# Substitutions in a minibinder against a gluconate 2-dehydrogenase subunit 3 family protein

The target is a gluconate 2-dehydrogenase subunit 3 family protein from unclassified Flavobacteriaceae.

Target sequence: MKRRKAIQTITLGVGGFGLLNYCKSSPKAYHILEEKNQKLVALLTEAILPAKSEEFPTPESRMEFILNQIGGNMSEEDFEGYKQGLDTFQGLVERTFLKPYEALDYDIQNYTIQRALGHPGELGYFMRKNRQWSLRHFMTSERYMTEYLNYEFIPNRYLGCVSA

Starting binder sequence: HSGEKIEGPLSKKQIRAEVEEFAEDAIGVVERALAEDERLGSDFMTKKQAMDMAMVLVRKELAKEFALEENREIIARRVLKLLEKEFN

Predicted structure:
């Protein structure tokens, strides 16, 4: 009998088929973004949803949270899709503007994010994951969870970017 | 590397030269954006959106280089006209 990675036993309930295995993909904890790509993801996720960590303190920094999601919770297939989307986004920006993302003006940076968020395929997957993780990280602040979680429509998981 | 803004009014000849240079850059941005949209095989960016984005770049660069709003607006308006001519 083949176990699929659908079983996430870390903090999840034992609700699946009632049968649990250890995390089979567990120590791909080193699905690793290279340092330059970590910097890009940090810039993107901050642009999508500023952490405002003094006003909304969280147990982990934004990048600590995201790297833990990548290392602990992504299948190999999903991580490859995420990396392909990252490469696609980076190439798109560099070929269009002849500059890396971090050298773009703020308005152009936001424009590329908004277009990617709505795009099908791996480009959109990449950017929507960045938004999802930004929102999930922000929601680990106690203040936000108690004020907003139960009252907003959730187009993906939550409407944080709409209410911000 | 120039960090210096041009403070005074530009001559007609200077304005023409600036328009030509900014227009070439803006056309390049639009052409490359459209090529990326085609490469992706989907509607990442329409022609109108690419032109709008190129004009955001033009206006930001103009703000860095020219102190007088009059210079910036004349150049931006004429660059936009050239984009419309090229991609309409």
């Amino acid at each position: 009998m083949k176990r699929r990675k659908a079983i996430q036993t870390i903090t999840l309930g034992v609700g699946g088929f009632g049968l649990l295995n250890y995390c089979k993909s567990s120590p791909k904890a080193y699905h690793i973004l290279e340092e330059k790509n970590q910097k890009l993801v940090a810039l993107l996720t901050e642009a999508i949803l500023p952490a405002k960590s003094e006003e909304f303190p969280t147990p982990e920094s934004r990048m600590e949270f995201i790297l833990n999601q990548i290392g602990g919770n992504m299948s190999e297939e999903d991580f490859e899709g995420y990396k392909q989307g990252l490469d696609t986004f980076q190439g798109l920006v560099e070929r269009t503007f002849l500059k890396p993302y971090e050298a773009l003006d703020y308005d152009i940076q936001n424009y590329t994010i908004q277009r990617a968020l709505g795009h099908p395929g791996e480009l959109g997957y990449f950017m929507r994951k960045n938004r999802q993780w930004s929102l999930r990280h922000f929601m680990t602040s106690e203040r936000y969870m108690t004020e907003y979680l139960n009252y907003e429509f959730i187009p993906n998981r939550y409407l944080g970017c709409v209410s911000a | 590397h120039s960090g210096e803004k041009i403070e005074g009014p530009l001559s007609k000849k200077q304005i023409r030269a600036e328009v030509e240079e900014f227009a070439e850059d803006a056309i390049g941005v639009v052409e490359r954006a459209l090529a990326e949209d085609e490469r992706l095989g989907s509607d990442f960016m329409t022609k109108k959106q690419a032109m709008d984005m190129a004009m955001v770049l033009v206006r930001k660069e103009l703000a860095k280089e020219f102190a007088l709003e009059e210079n910036r607006e004349i150049i931006a308006r004429r660059v936009l006209k050239l984009l419309e001519k090229e991609f309409n």

Every structure and outcome here is a model's prediction, and none has been measured in an experiment.

1. Q: What does leucine in place of Lys60, in the binder's second helix, do? A: The mutant comes out far behind the starting design in the prediction. Lys60 rests against target Asp105 and forms a salt bridge with target Asp107, whereas the leucine version cannot be placed reliably on the target. This acidic patch probably favors a positive charge, which leucine lacks.

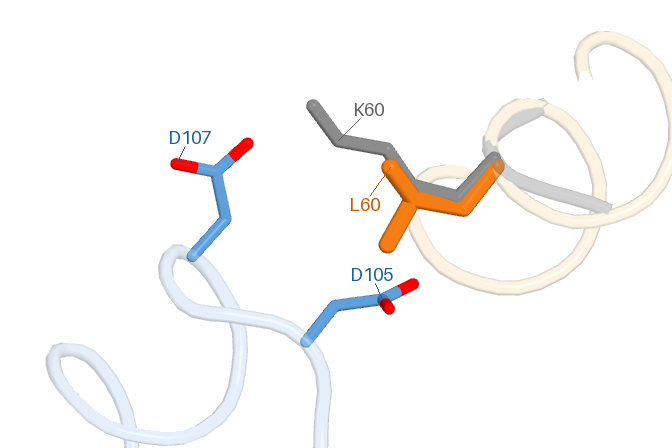
Leucine (orange) in place of Lys60 (gray), overlaid on the earlier pose, with target Asp105 and Asp107 in blue. The close-ups each come from a single predicted structure, whose polar contacts are dashed; a bond that most other predictions lack is treated as absent in the text.

2. Q: How does the binder fare with glutamate in place of loop residue Asp43 and lysine in place of Glu69 in helix 3? A: It is far more likely to bind, by the model, and becomes the best design so far. The backbone of Asp43 hydrogen-bonds to target Arg115, while Glu43 only grazes that residue and target His119. Position 69 makes no lasting contact either way. Elsewhere, binder Glu61 gains a salt bridge with target Lys99. These contacts do not clearly explain so large a gain, and neither substitution can be credited alone.

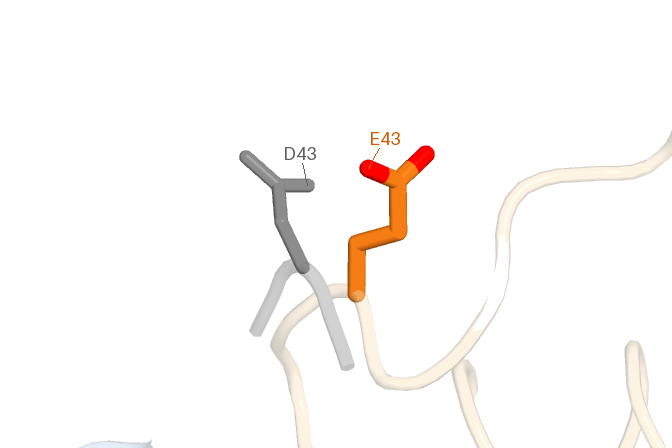
Glutamate in place of Asp43, with no target residue near enough to draw.

3. Q: What about lysine in place of both Arg32 and Ser42, with phenylalanine in place of Leu57? A: The combination is computed to be strongly unfavorable. In helix 1, Arg32 hydrogen-bonds to the backbone of target Arg95 and Thr96 and lies against target Leu98. Ser42 in the loop hydrogen-bonds to target His119, and Leu57 in helix 2 meets target Phe97 and Ile108. The mutant has no dependable bound arrangement, and any of these changes could be responsible.

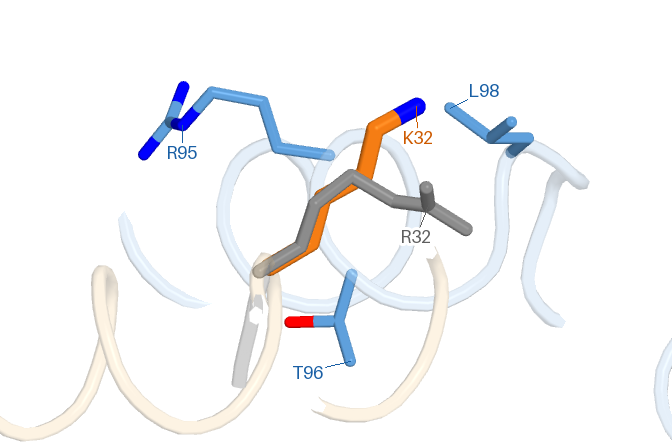
Lysine in place of Arg32, overlaid on the earlier pose beside target Arg95, Thr96 and Leu98.

4. Q: What follows from asparagine in place of Leu40 in helix 1, plus phenylalanine in place of Ser42 and glutamine in place of Glu43 in the loop? A: The prediction puts this mutant far behind the best design so far. Leu40 nestles against target Leu92, His119 and Leu123, but polar Asn40 only brushes Leu92. Phe42 takes over that patch while giving up serine's hydrogen bond to His119. Gln43 remains marginal, and binder Glu61 loses its salt bridge. Covering the same patch from another position apparently cannot offset the combined changes.

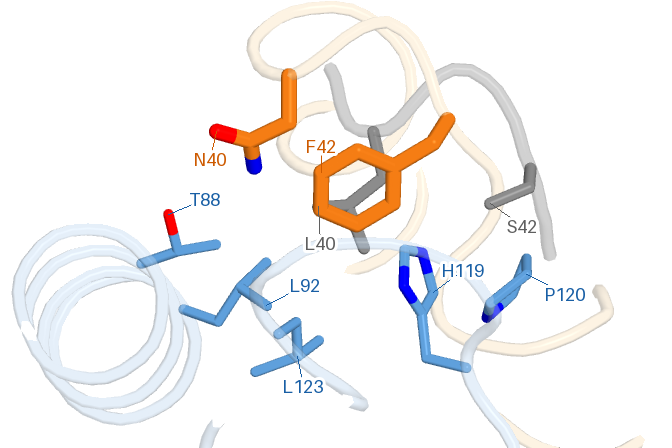
Phenylalanine in place of Ser42 and asparagine in place of Leu40, near target Leu92, His119 and Leu123.

5. Q: How does tryptophan in place of both Arg32 and Gln49 work out, together with histidine in place of Glu43? A: By the model, binding becomes much less likely. Gln49, in helix 2, ordinarily leans on target Tyr111 and hydrogen-bonds to it, Arg32 holds the target backbone, and Glu43 makes little contact. No convincing complex emerges for the mutant. Bulky rings may suit these hydrogen-bonding sites poorly, though their effects cannot be separated.

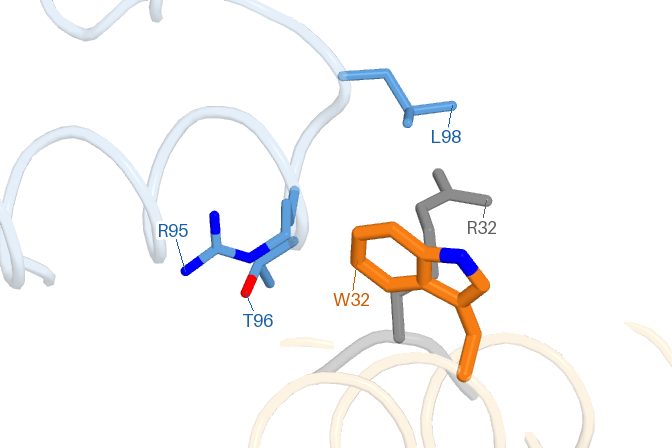
Tryptophan in place of Arg32, with target Arg95, Thr96 and Leu98.

6. Q: And asparagine in place of Ser42, leucine in place of Gln49 and aspartate in place of Glu61 in helix 2? A: This set also falls far behind in the prediction. The original residues make polar contacts with target His119, Tyr111 and Lys99, respectively, and the model cannot settle where the mutant sits. Leucine's side chain cannot hydrogen-bond and the other substitutions alter reach, so several links may fail together.

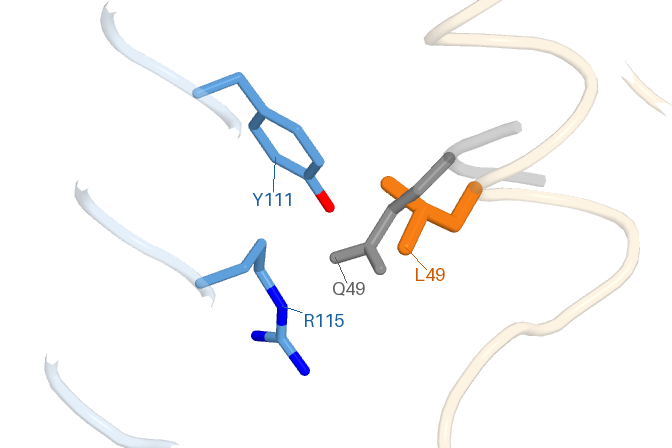
Leucine in place of Gln49, overlaid on the earlier pose near target Tyr111 and Arg115.

7. Q: What does tyrosine in place of Arg32 do by itself? A: It is computed to be highly unfavorable. Arginine's long, flexible side chain offers hydrogen bonds to the backbone of target Arg95 and Thr96. With tyrosine, the binder's placement becomes uncertain, presumably because a rigid ring bearing a hydroxyl cannot reproduce that geometry.

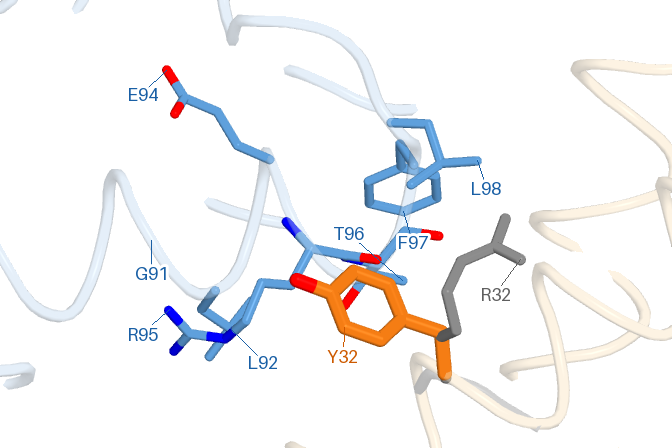
Tyrosine in place of Arg32, overlaid on the earlier pose near target Arg95, Thr96, Phe97 and Leu98.

8. Q: What comes of glutamate in place of Leu34 and lysine in place of Glu38 in helix 1, with serine in place of Asn71 in helix 3? A: The mutant comes out ahead in the prediction, and all three substitutions are carried forward. None of these positions touches the target consistently, before or after, so contacts do not explain the gain. An effect on the binder's own fold or surface charge is possible.

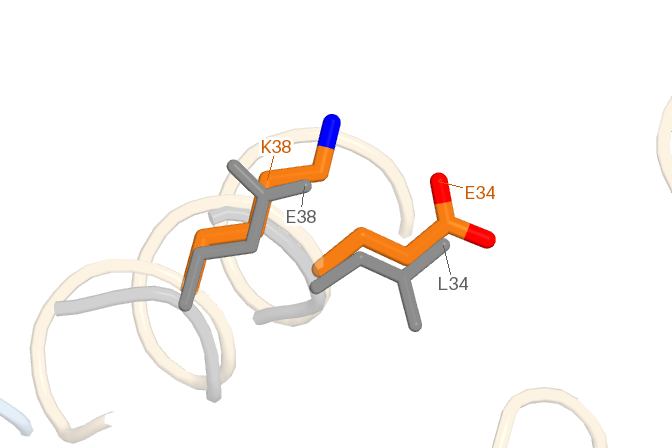
Glutamate in place of Leu34 and lysine in place of Glu38, with no target residue close enough to show.

9. Q: What happens with alanine in place of both Arg32 and Glu61, and lysine in place of Phe44? A: The model rates this mutant far less likely to bind than the best design so far. Phe44 reaches from the loop to sit among target Leu92, Thr112, Arg115, Ala116 and Leu123, and its backbone hydrogen-bonds to Arg115. The mutant yields no trustworthy complex. Lysine plausibly suits that largely nonpolar site badly, but the alanines also remove Arg32's hydrogen bonds and Glu61's salt bridge, so the cause is unresolved.

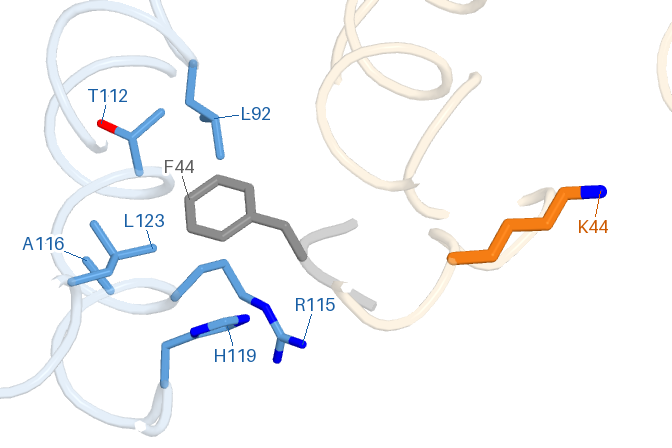
Lysine in place of Phe44, overlaid on the earlier pose among target Leu92, Arg115, Ala116 and Leu123.

10. Q: How does phenylalanine in place of Gln49 compare? A: It comes out behind in the prediction. The ring keeps contact with target Tyr111 and reaches target Arg115, to which binder Glu43 gains a backbone hydrogen bond. Glutamine's hydrogen bond to Tyr111 disappears, however, suggesting that a polar side chain suits this spot better than extra nonpolar surface.

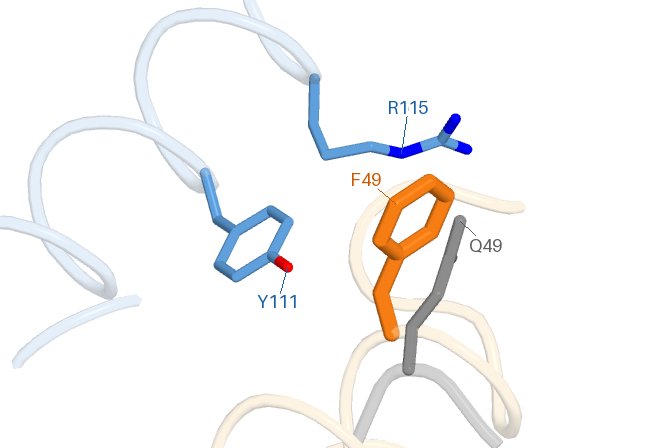
Phenylalanine in place of Gln49, beside target Tyr111 and Arg115.

11. Q: What is the effect of aspartate in place of Glu61 alone? A: The prediction is essentially level, and Glu61 stays. The shorter side chain loses the salt bridge to target Lys99 and finds no other steady partner. That bridge therefore seems dispensable, making it a doubtful explanation for mutant 2's gain or mutant 6's loss.

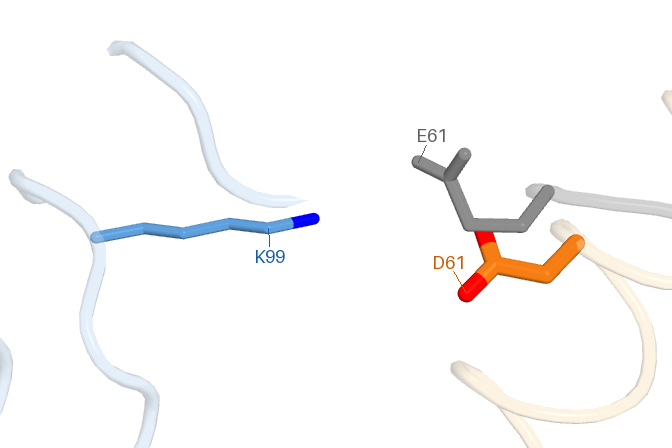
Aspartate in place of Glu61, with target Lys99.

12. Q: How does tyrosine in place of Arg32 fare now that mutant 8's substitutions are present? A: Once again, the design is much less likely to bind, by the model. Arginine still holds the backbone of target Arg95 and Thr96, and the tyrosine version again finds no reliable fit. The preference seems to persist despite changes elsewhere in the binder.

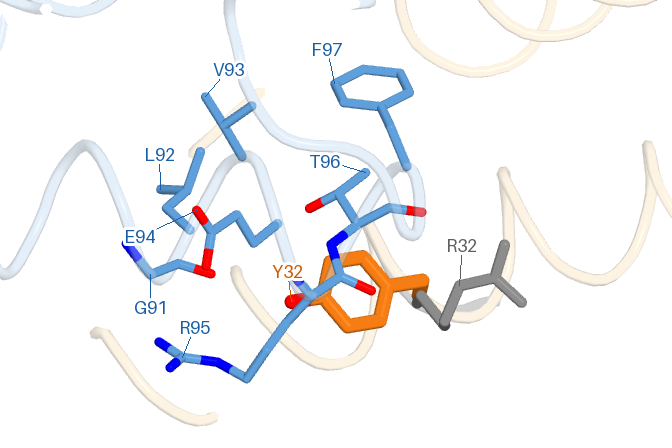
Tyrosine in place of Arg32, overlaid on the earlier pose along target Gly91 through Phe97.

13. Q: What about aspartate in place of Glu36 in helix 1 and serine in place of Met53 in helix 2? A: The pair is computed to be very unfavorable. Asp36 keeps the contact with target Leu92 and the salt bridge to target Arg95, and adds a hydrogen bond to target Thr96, but no longer lies along Arg95. Ser53 still meets target Phe97 and Ile108 but loses target Tyr111. The binder shifts, and its Arg39 also stops resting on Arg95. The shorter side chains may fill the interface too loosely, though neither is tested alone.

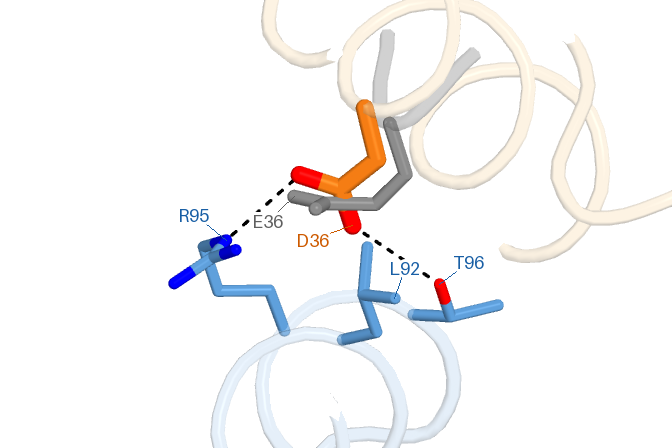
Aspartate in place of Glu36, with target Leu92, Arg95 and Thr96.

14. Q: What does phenylalanine in place of Val29, in helix 1, do? A: This substitution is computed to be favorable and joins the best design so far. Valine touches only target Phe97, while the larger ring also covers target Thr96, probably filling the space better. Binder Leu40 gains contact with target His119, and binder Lys60 picks up target Ile108 and regains its salt bridge to target Asp107. In exchange, binder Arg32, Met45 and Gln49 lose packing against target Thr96, Phe97 and Tyr111, respectively.

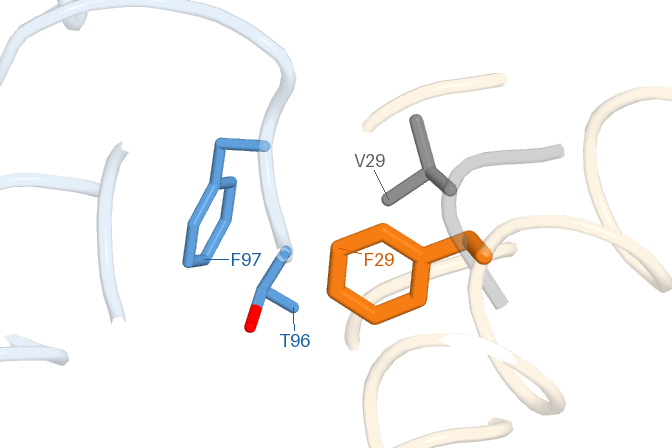
Phenylalanine in place of Val29, beside target Thr96 and Phe97.

15. Q: How does lysine in place of Arg59, in helix 2, turn out? A: Predicted binding is about the same, so Arg59 is retained. Neither side chain has a steady partner on the target, and both are positive, which may be why the exchange matters little.

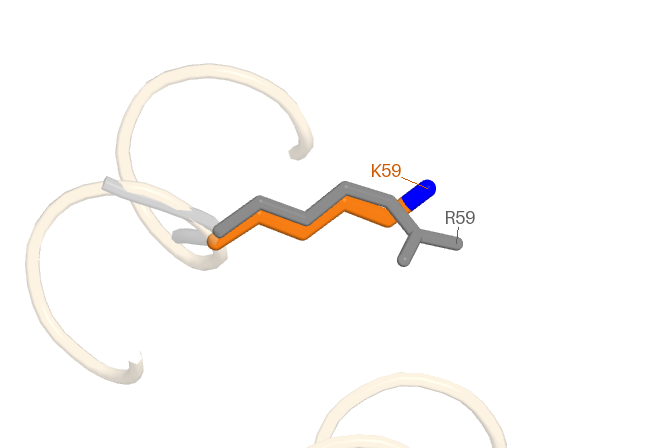
Lysine in place of Arg59, with no target residue within drawing range.

The best design overall is mutant 14, far ahead of the start in the prediction and with a confidently modelled interface. Its new residues are Phe29, Glu34, Lys38, Glu43, Lys69 and Ser71.

Final binder sequence: HSGEKIEGPLSKKQIRAEVEEFAEDAIGFVERAEAEDKRLGSEFMTKKQAMDMAMVLVRKELAKEFALKESREIIARRVLKLLEKEFN

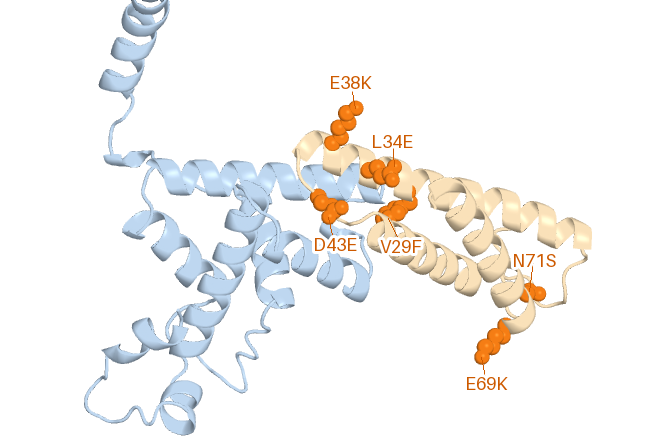
The whole final complex, with the target pale blue, the binder pale orange and side chains that differ from the start as orange spheres.

Against this target, the predictions favor sizeable nonpolar side chains over two patches. Binder Phe29, Met53 and Leu57 gather around target Phe97, with the latter two extending to Ile108. Binder Leu40 and Phe44 cover the area around target Leu92 and His119. Of these positions, only 29 is tested alone, and there phenylalanine is preferred to valine.

Around those patches, the model favors arginine at binder position 32 to bond with the target backbone, lysine at 60 facing target Asp105 and Asp107, and glutamine over phenylalanine at 49. Binder Glu36 and Ser42, paired with target Arg95 and His119, also look worth keeping, though that evidence comes from combined substitutions.

The predictions argue against replacing binder Arg32, making position 60 nonpolar, or shortening 36 and 53 together, and more tentatively against polar residues at 40 and 44. They tolerate conservative changes at 59 and 61, and suggest that positions away from the interface can offer gains too.